The site on this target, an IclR-ED domain-containing protein from Streptomyces, poses an awkward chemical problem. Its strands and loops display alanine, cysteine and proline, small side chains that offer little to hold, while glutamine, lysine and arginine sit close by. A binder has to cover the nonpolar surface without stranding those polar groups away from water. Every structure and binding outcome here comes from computational prediction, not measurement.

Target sequence: MDTDLQKLAGHLQKRGLCAALDDSETTLRTANPLSAHLTEQIATTEGRYITSFGYEIGERGHEASCAERIAHILAVPVQTGPREKAS

Starting nanobody (VHH): QVQLVESGGGLVQPGGSLRLSCAASGSIADFKLTGWYRQAPGKQRELVAHITNYGVTNYADSVKGRFTISRDNAKNTVYLQMNSLKPEDTAVYYCNELSLTWTKSSRGFPDVEDSWGQGTQVTVSS

The predicted pose of the binder on its target:
């Protein structure tokens, strides 16, 4: 059976982010590989994905949109690239 | 310490093909991003393509549809298949690997290893 955090990790990995569960499998560690000081730790509480500082990312069952929000938080969209890569 | 061994460069005519290889010494990491950068004389080094250890790829716009990056995890090797080569593809091609690992001494930040090959020349000329 997949856990909620394992499912979210898969969506983050599909976006090219580093994502690995801790040894207890209660916290998902994720990082922008091109700026590895940009990290988040994600846990679940009552069907919600929450950062270690209490910021709510989203709900279980919506892992793709949750991963998109995490990617925006961790990816610095300051590059001048066109939207062509996003579509 | 990761060591990267590049091979497969050379001289080809326009329209030709080459396959670059980047063999890495075995190291275990939570995440690997391996790829190719190129630098032509007088220009800045630019990304060509990269691939994660999970198989997620990214390509520069100038090479999409012509180049394909792939990974053979059993051989710890990444390949760049370059088709329909143009004179503008002439450059030194460098393999790069970023490895990220969380260890017990990490404080929420991964340990990062950023390794580069010595480069291989690709020349596209008639």
């Amino acid at each position: 059976m997949d856990t909620d955090l394992q499912k979210l990790a898969g969506h983050l990995q599909k976006r090219g982010l580093c994502a690995a569960l801790d040894d207890s499998e209660t916290t998902l560690r994720t990082a922008n590989p091109l700026s590895a000081h940009l990290t988040e730790q994600i846990a679940t509480t009552e069907g919600r994905y929450i950062t270690s500082f209490g910021y709510e990312i989203g709900e279980r069952g919506h892992e793709a949109s949750c991963a998109e929000r995490i990617a925006h938080i961790l990816a610095v969209p300051v590059q001048t690239g066109p939207r062509e890569k996003a579509s | 310490q990761v060591q990267l061994v590049e091979s497969g460069g050379g001289l080809v005519q326009p329209g030709g093909s080459l396959r670059l290889s980047c063999a890495a010494s075995g190291s275990i990491a939570d995440f690997k991003l391996t790829g190719w950068y190129r630098q032509a004389p007088g220009k800045q080094r630019e990304l060509v393509a990269h691939i994660t250890n999970y198989g997620v790829t990214n390509y520069a716009d100038s090479v999409k549809g012509r180049f394909t990056i792939s990974r053979d995890n059993a051989k710890n090797t990444v390949y760049l298949q370059m088709n329909s080569l143009k004179p503008e593809d002439t450059a030194v091609y460098y393999c790069n690997e970023l490895s990220l690992t969380w260890t017990k001494s990490s404080r929420g930040f991964p340990d990062v290893e950023d390794s580069w090959g010595q480069g291989t020349q690709v020349t596209v000329s008639s």

Numbering runs sequentially along each chain, with no antibody scheme. Replacements are always in the binder, and each mutant is built on and compared with the reference, the best design so far.

## Mutant 1

F31->L + Y54->L changes two aromatics. F31 in CDR1 rests on target G16, L17, C18 and P33, while Y54 in CDR2 hydrogen-bonds to target Q13. For this pair, predicted binding is far lower, and no reliable complex emerges. Leucine cannot supply the tyrosine's hydrogen bond and has a different shape from either ring, but the blame could lie with either change.

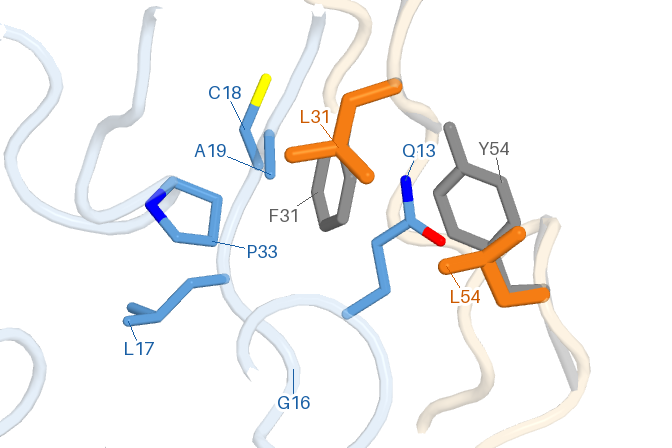
F31->L + Y54->L overlaid on the reference pose near target Q13, C18 and P33, with old side chains gray, new ones orange and target residues blue. Only one of the repeated predictions is pictured each time, with dashes for its possible hydrogen bonds; only those that persist from model to model count as bonds in the text.

## Mutant 2

F31->W + W102->Q enlarges the ring beside target C18 and P33 and removes a CDR3 indole lying across target C18, A20, R29, T30 and A31. Here, modelled binding suffers badly, leaving the binder without a settled position. Glutamine is probably a poor cover for that broad patch, though crowding at 31 could also contribute.

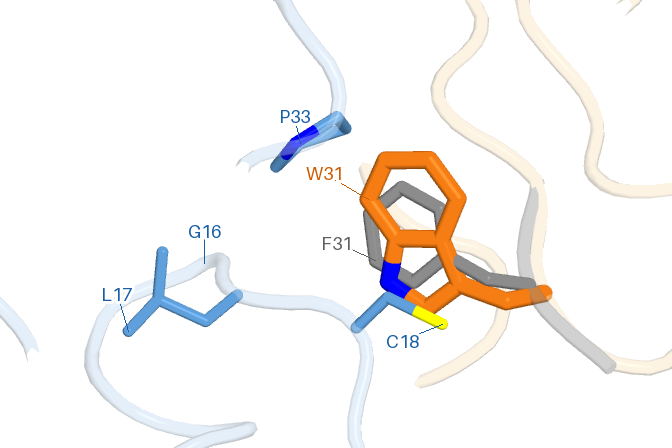
F31->W overlaid on the reference pose beside target G16, L17, C18 and P33.

## Mutant 3

T52->L alters a CDR2 residue that just grazes target G16. With T52->L, the binder is predicted to grip the target much worse, and no credible pose is found. A light contact need not mean spare room: leucine may crowd the target loop, or CDR2 may need the threonine to hold its shape.

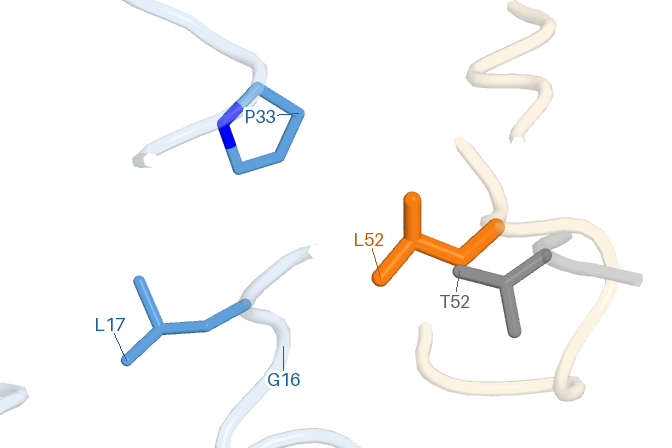
T52->L beside target G16, L17 and P33.

## Mutant 4

Y54->G + L100->F + W102->F involves the partner of target Q13, a CDR3 leucine against target C18 and P33, and the indole over the target's strands. This variant is expected to bind far worse, and the model cannot place it with confidence. Deleting one ring and shrinking another may cost too much, and L100->F cannot be judged in that company.

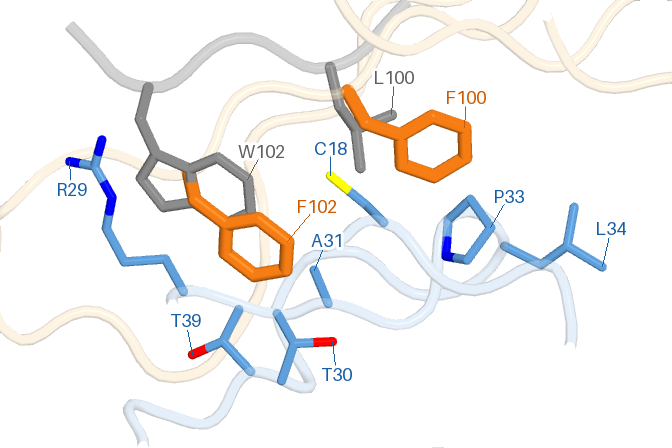
W102->F and L100->F overlaid on the reference pose near target C18, R29, A31 and P33.

## Mutant 5

F31->S + F109->Y swaps the ring over target G16 to C18 for a small polar group, and adds a hydroxyl to a CDR3 ring touching target H37 and T39. In the computation, the pair weakens binding drastically and gives no dependable complex. Serine might leave a gap, or the tyrosine hydroxyl might fit poorly.

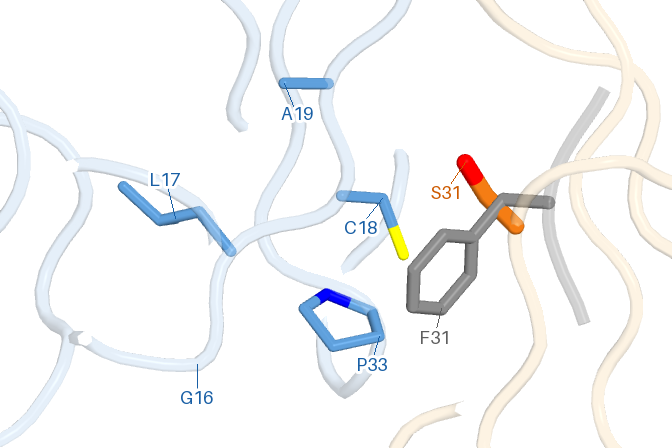
F31->S near target G16, L17, C18, A19 and P33.

## Mutant 6

T57->D + L100->F + G108->S combines the leucine on target C18 and P33 with two residues, in CDR2 and CDR3 respectively, that have no stable contact. For this trio, predicted binding is higher, and it becomes the reference.

The pose adjusts. F100 keeps both partners, S108 hydrogen-bonds to target T39, and D57 finds no steady partner. Binder V56 also reaches target R15, and W102 reaches target A19. A broader nonpolar face and a new hydrogen bond are both plausible contributors.

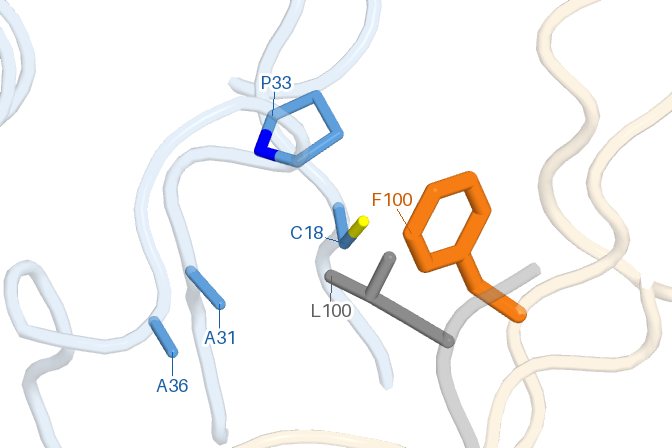
L100->F among target C18, A31, P33 and A36.

## Mutant 7

L98->K puts a charge in CDR3, at a leucine that touched target P33 at the start but has no steady contact in the current reference. On this replacement, computed binding improves, so K98 is carried forward. The lysine has no lasting partner either, and binder V56 loses target R15. The contacts do not explain the gain.

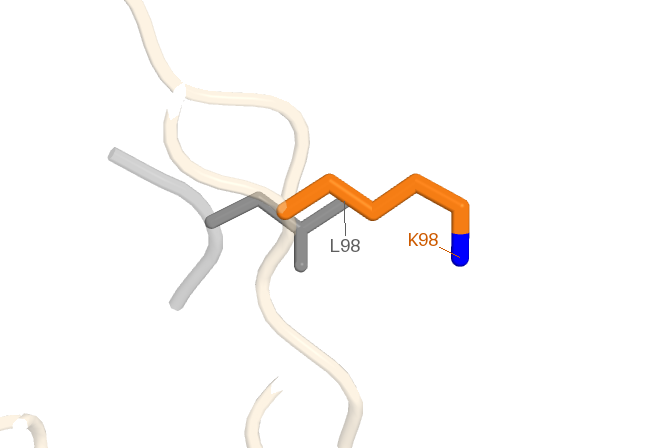
L98->K, with no target residue near enough to be drawn.

## Mutant 8

F31->W + T103->W + F109->L changes the residues against target L17, C18 and P33 (F31), brushing target R29 (T103) and touching target H37 (F109). With these, the binder is expected to grip far worse, and its placement becomes uncertain. Two added indoles may be more bulk than the interface can take, though no replacement is isolated.

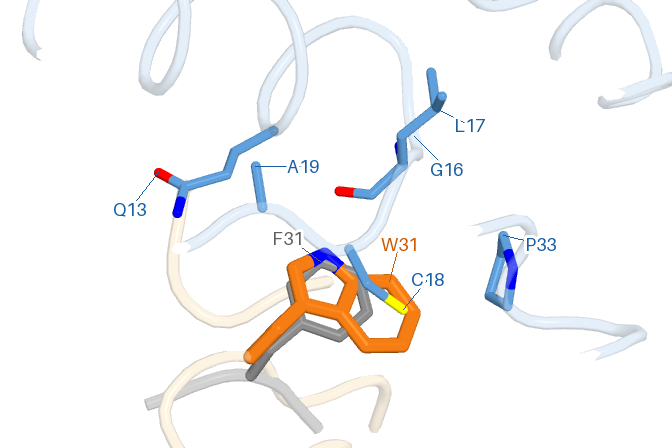
F31->W near target Q13, L17, C18 and P33.

## Mutant 9

K104->P replaces a CDR3 lysine that forms a salt bridge with target D23. The K104->P variant is predicted to bind about equally, so the reference stays.

Proline makes no steady contact. As the pose shifts, binder D57 loses a salt bridge that the reference has with target R83, and P110 leaves target A31 and A36. Meanwhile binder V56, S108 and F109 gain contacts with target R15, T39 and A31, respectively. Either these compensate, or the salt bridges are worth little, as is common for charges exposed to water.

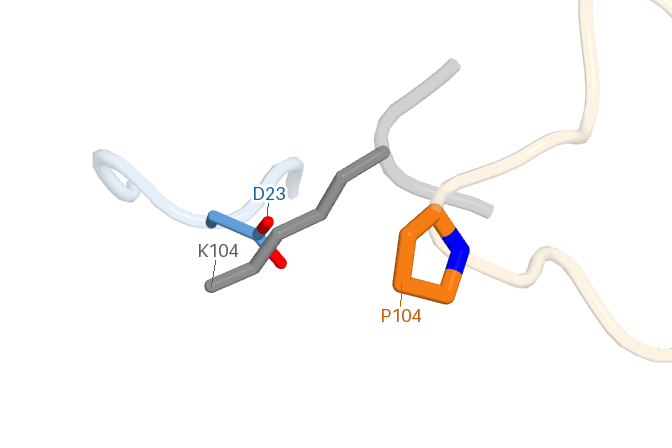
K104->P beside target D23.

## Mutant 10

V56->D + P110->W changes a valine against target K14 and G16 and a CDR3 proline against target A31 and A36. The pair is predicted to weaken binding sharply.

In a shifted pose, D56 keeps only G16, despite the opposite charge on K14. W110 spreads over target C18, A19 and R29 to A31 and hydrogen-bonds to T39, but binder W102 loses target A20, T30 and A31. The two indoles appear to compete for one patch, so an impressive set of new contacts can conceal a displacement.

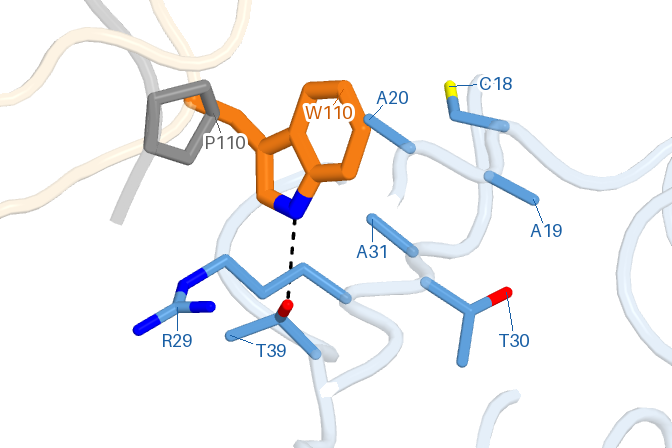
P110->W against target C18 to A20, R29 to A31 and T39.

## Mutant 11

F100->V shrinks the side chain spanning target C18 and P33. For F100->V, modelled binding is lower. Valine retains C18 but loses P33. The pose moves, bringing binder L33 and K98 onto target L34 and breaking the D57 bridge to target R83. Leucine and phenylalanine both reach P33, so valine is probably too short.

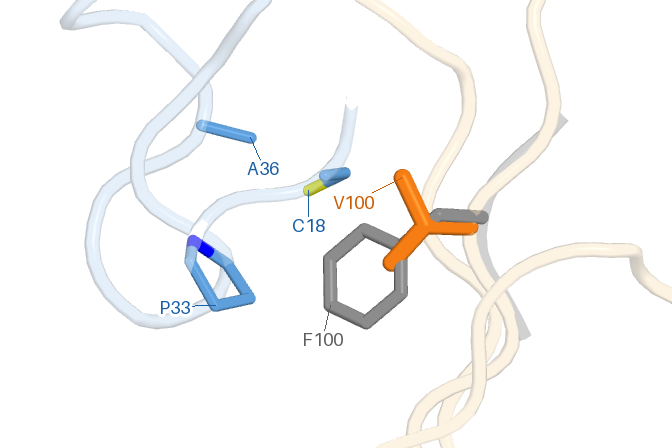
F100->V near target C18, P33 and A36.

## Mutant 12

F31->W + L33->N + F100->Y alters both rings that meet target C18 and P33, plus a CDR1 leucine skimming target L34. On this combination, predicted binding suffers severely, with no trustworthy pose. Burying a tyrosine hydroxyl could be costly. Tryptophan at 31 again accompanies a collapse, which is suggestive, though it always comes with other changes.

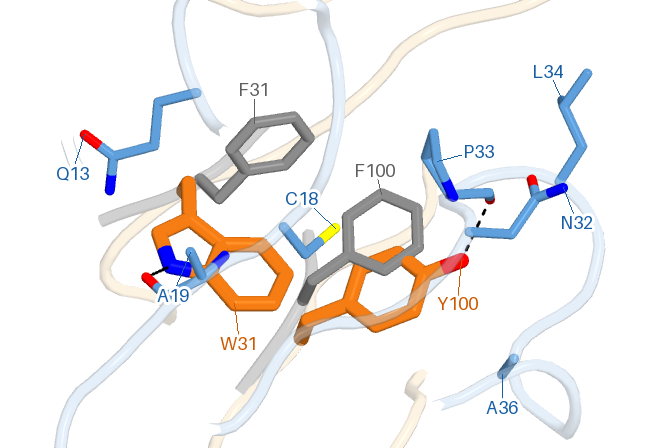
F100->Y and F31->W near target Q13, C18, P33, L34 and A36.

## Mutant 13

F109->I + E113->Y changes the ring on target H37 and a CDR3 glutamate with no regular partner. With these, the binder is expected to grip about the same, and neither is kept. I109 still touches H37, Y113 engages nothing steadily, and the D57 bridge to target R83 disappears. Apparently neither that bridge nor a ring at 109 is essential.

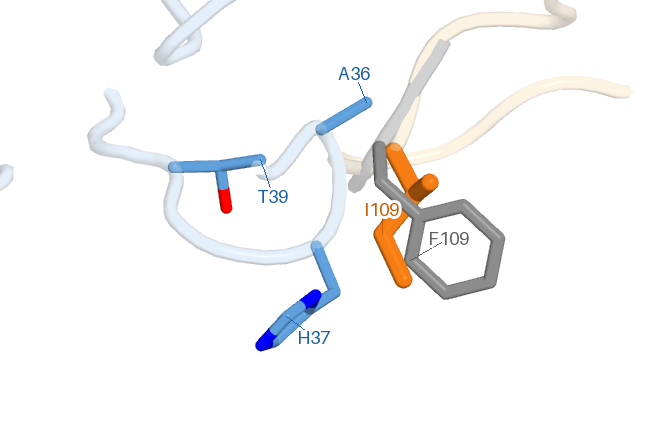
F109->I beside target A36, H37 and T39.

## Mutant 14

D57->T + W102->F + S108->G restores two starting residues and trims the indole. In the reference, D57 pairs with target R83, W102 covers target A20 and R29 to A31, and S108 lightly touches target T39 and Q41. This variant is predicted to bind worse.

T57 loses the salt bridge and G108 only skims the surface, while F102 touches the same patch plus target C18 and A19. The smaller ring or a floppier loop could be responsible.

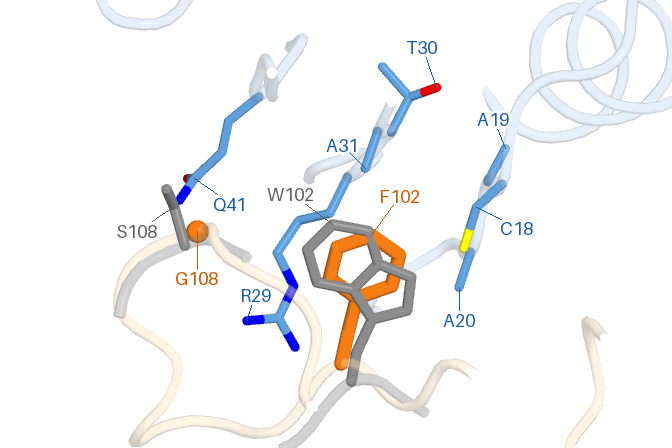
W102->F and S108->G near target C18 to A20, R29 to A31 and Q41.

## Mutant 15

P110->Q replaces the proline nestled against target A31 and A36. In the computation, P110->Q weakens binding greatly, and no convincing complex forms. Proline likely braces CDR3 while offering a compact nonpolar surface to the alanines, a combination that neither glutamine nor tryptophan provides.

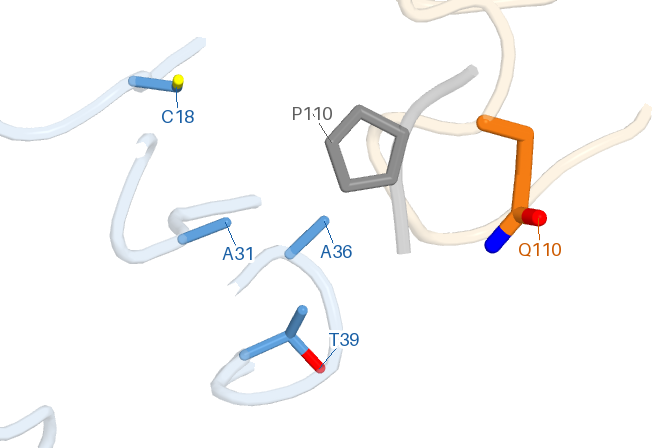
P110->Q near target C18, A31, A36 and T39.

## Mutant 16

F31->N + T103->P changes the ring on target L17, C18 and P33 and the threonine at the edge of target R29. For this pair, predicted binding is higher, making it the new reference.

N31 stays against C18 and hydrogen-bonds to target Q13 and the backbone of A19. The backbones of P103 and binder S105 hydrogen-bond to R29, while F100 gains target A36 and S108 gains target Q41. Asparagine may bridge polar groups that serine is too short to span, and proline may preorganize the loop. The credit cannot be divided.

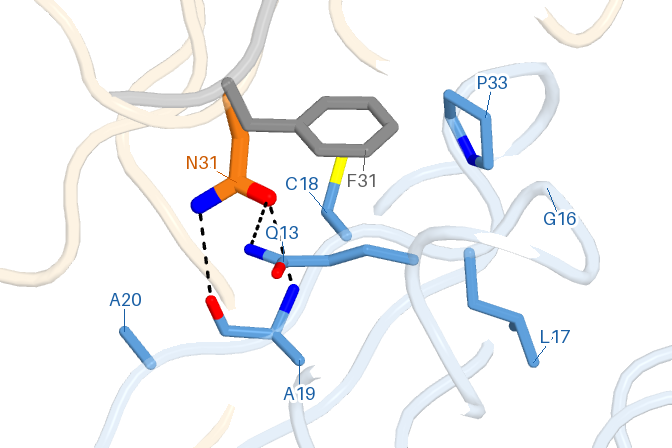
F31->N among target Q13, C18, A19 and P33.

## Mutant 17

W102->F, now alone, trims the ring covering target C18 to A20 and R29 to A31. On this replacement, computed binding suffers, and W102 stays. Phenylalanine touches the very same residues, so the list of partners does not explain the loss. The larger indole presumably covers them more fully.

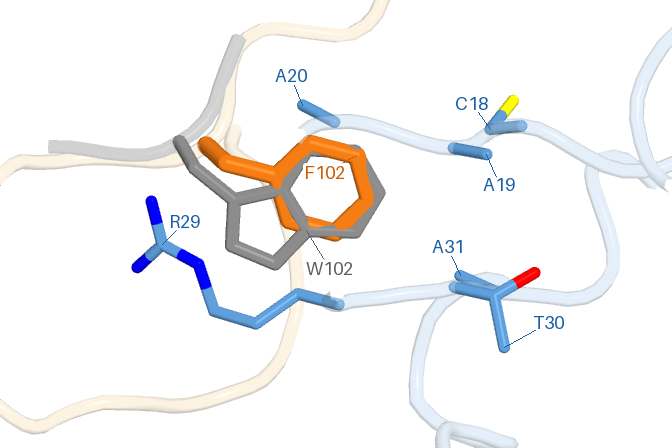
W102->F over target C18 to A20 and R29 to A31.

## What the target wants

The best design is mutant 16, carrying F31->N + T57->D + L98->K + L100->F + T103->P + G108->S. Its modelled interface is confident, and its predicted binding is far better than the starting design's.

Final sequence: QVQLVESGGGLVQPGGSLRLSCAASGSIADNKLTGWYRQAPGKQRELVAHITNYGVDNYADSVKGRFTISRDNAKNTVYLQMNSLKPEDTAVYYCNEKSFTWPKSSRSFPDVEDSWGQGTQVTVSS

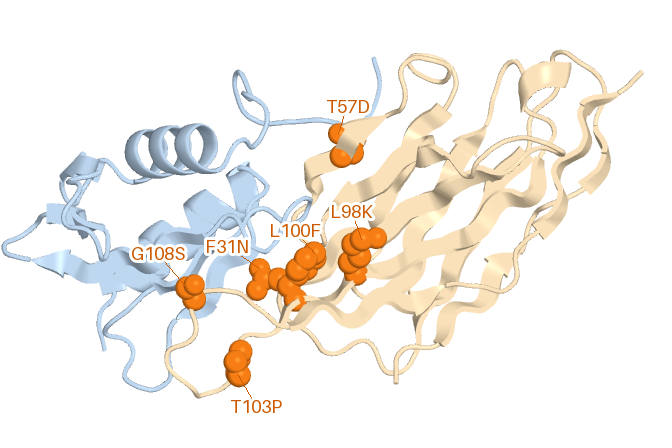
The final complex, with the target pale blue, the binder pale orange and side chains that differ from the start as orange spheres.

The predictions favor a nonpolar core from CDR3: tryptophan at 102 over the target's strands, phenylalanine at 100 spanning target C18, P33 and A36, and proline at 110 against target A31 and A36. Single replacements support each of these.

Around that core they favor hydrogen bonds, although this evidence comes from combined changes. Binder N31 and Y54 meet target Q13, the backbone at P103 and S105 meets target R29, and S108 meets target T39. Binder V56 lies against target K14 and G16, and H50 against target L34. Lysine at 98 is preferred to leucine for no visible reason, while 104, 109 and 113 look tolerant.

The models argue against smaller side chains at 100 or 102, leucine at 52 and glutamine at 110. More tentatively, they disfavor an extra tryptophan at 31 or 110, and give little reason to chase peripheral salt bridges.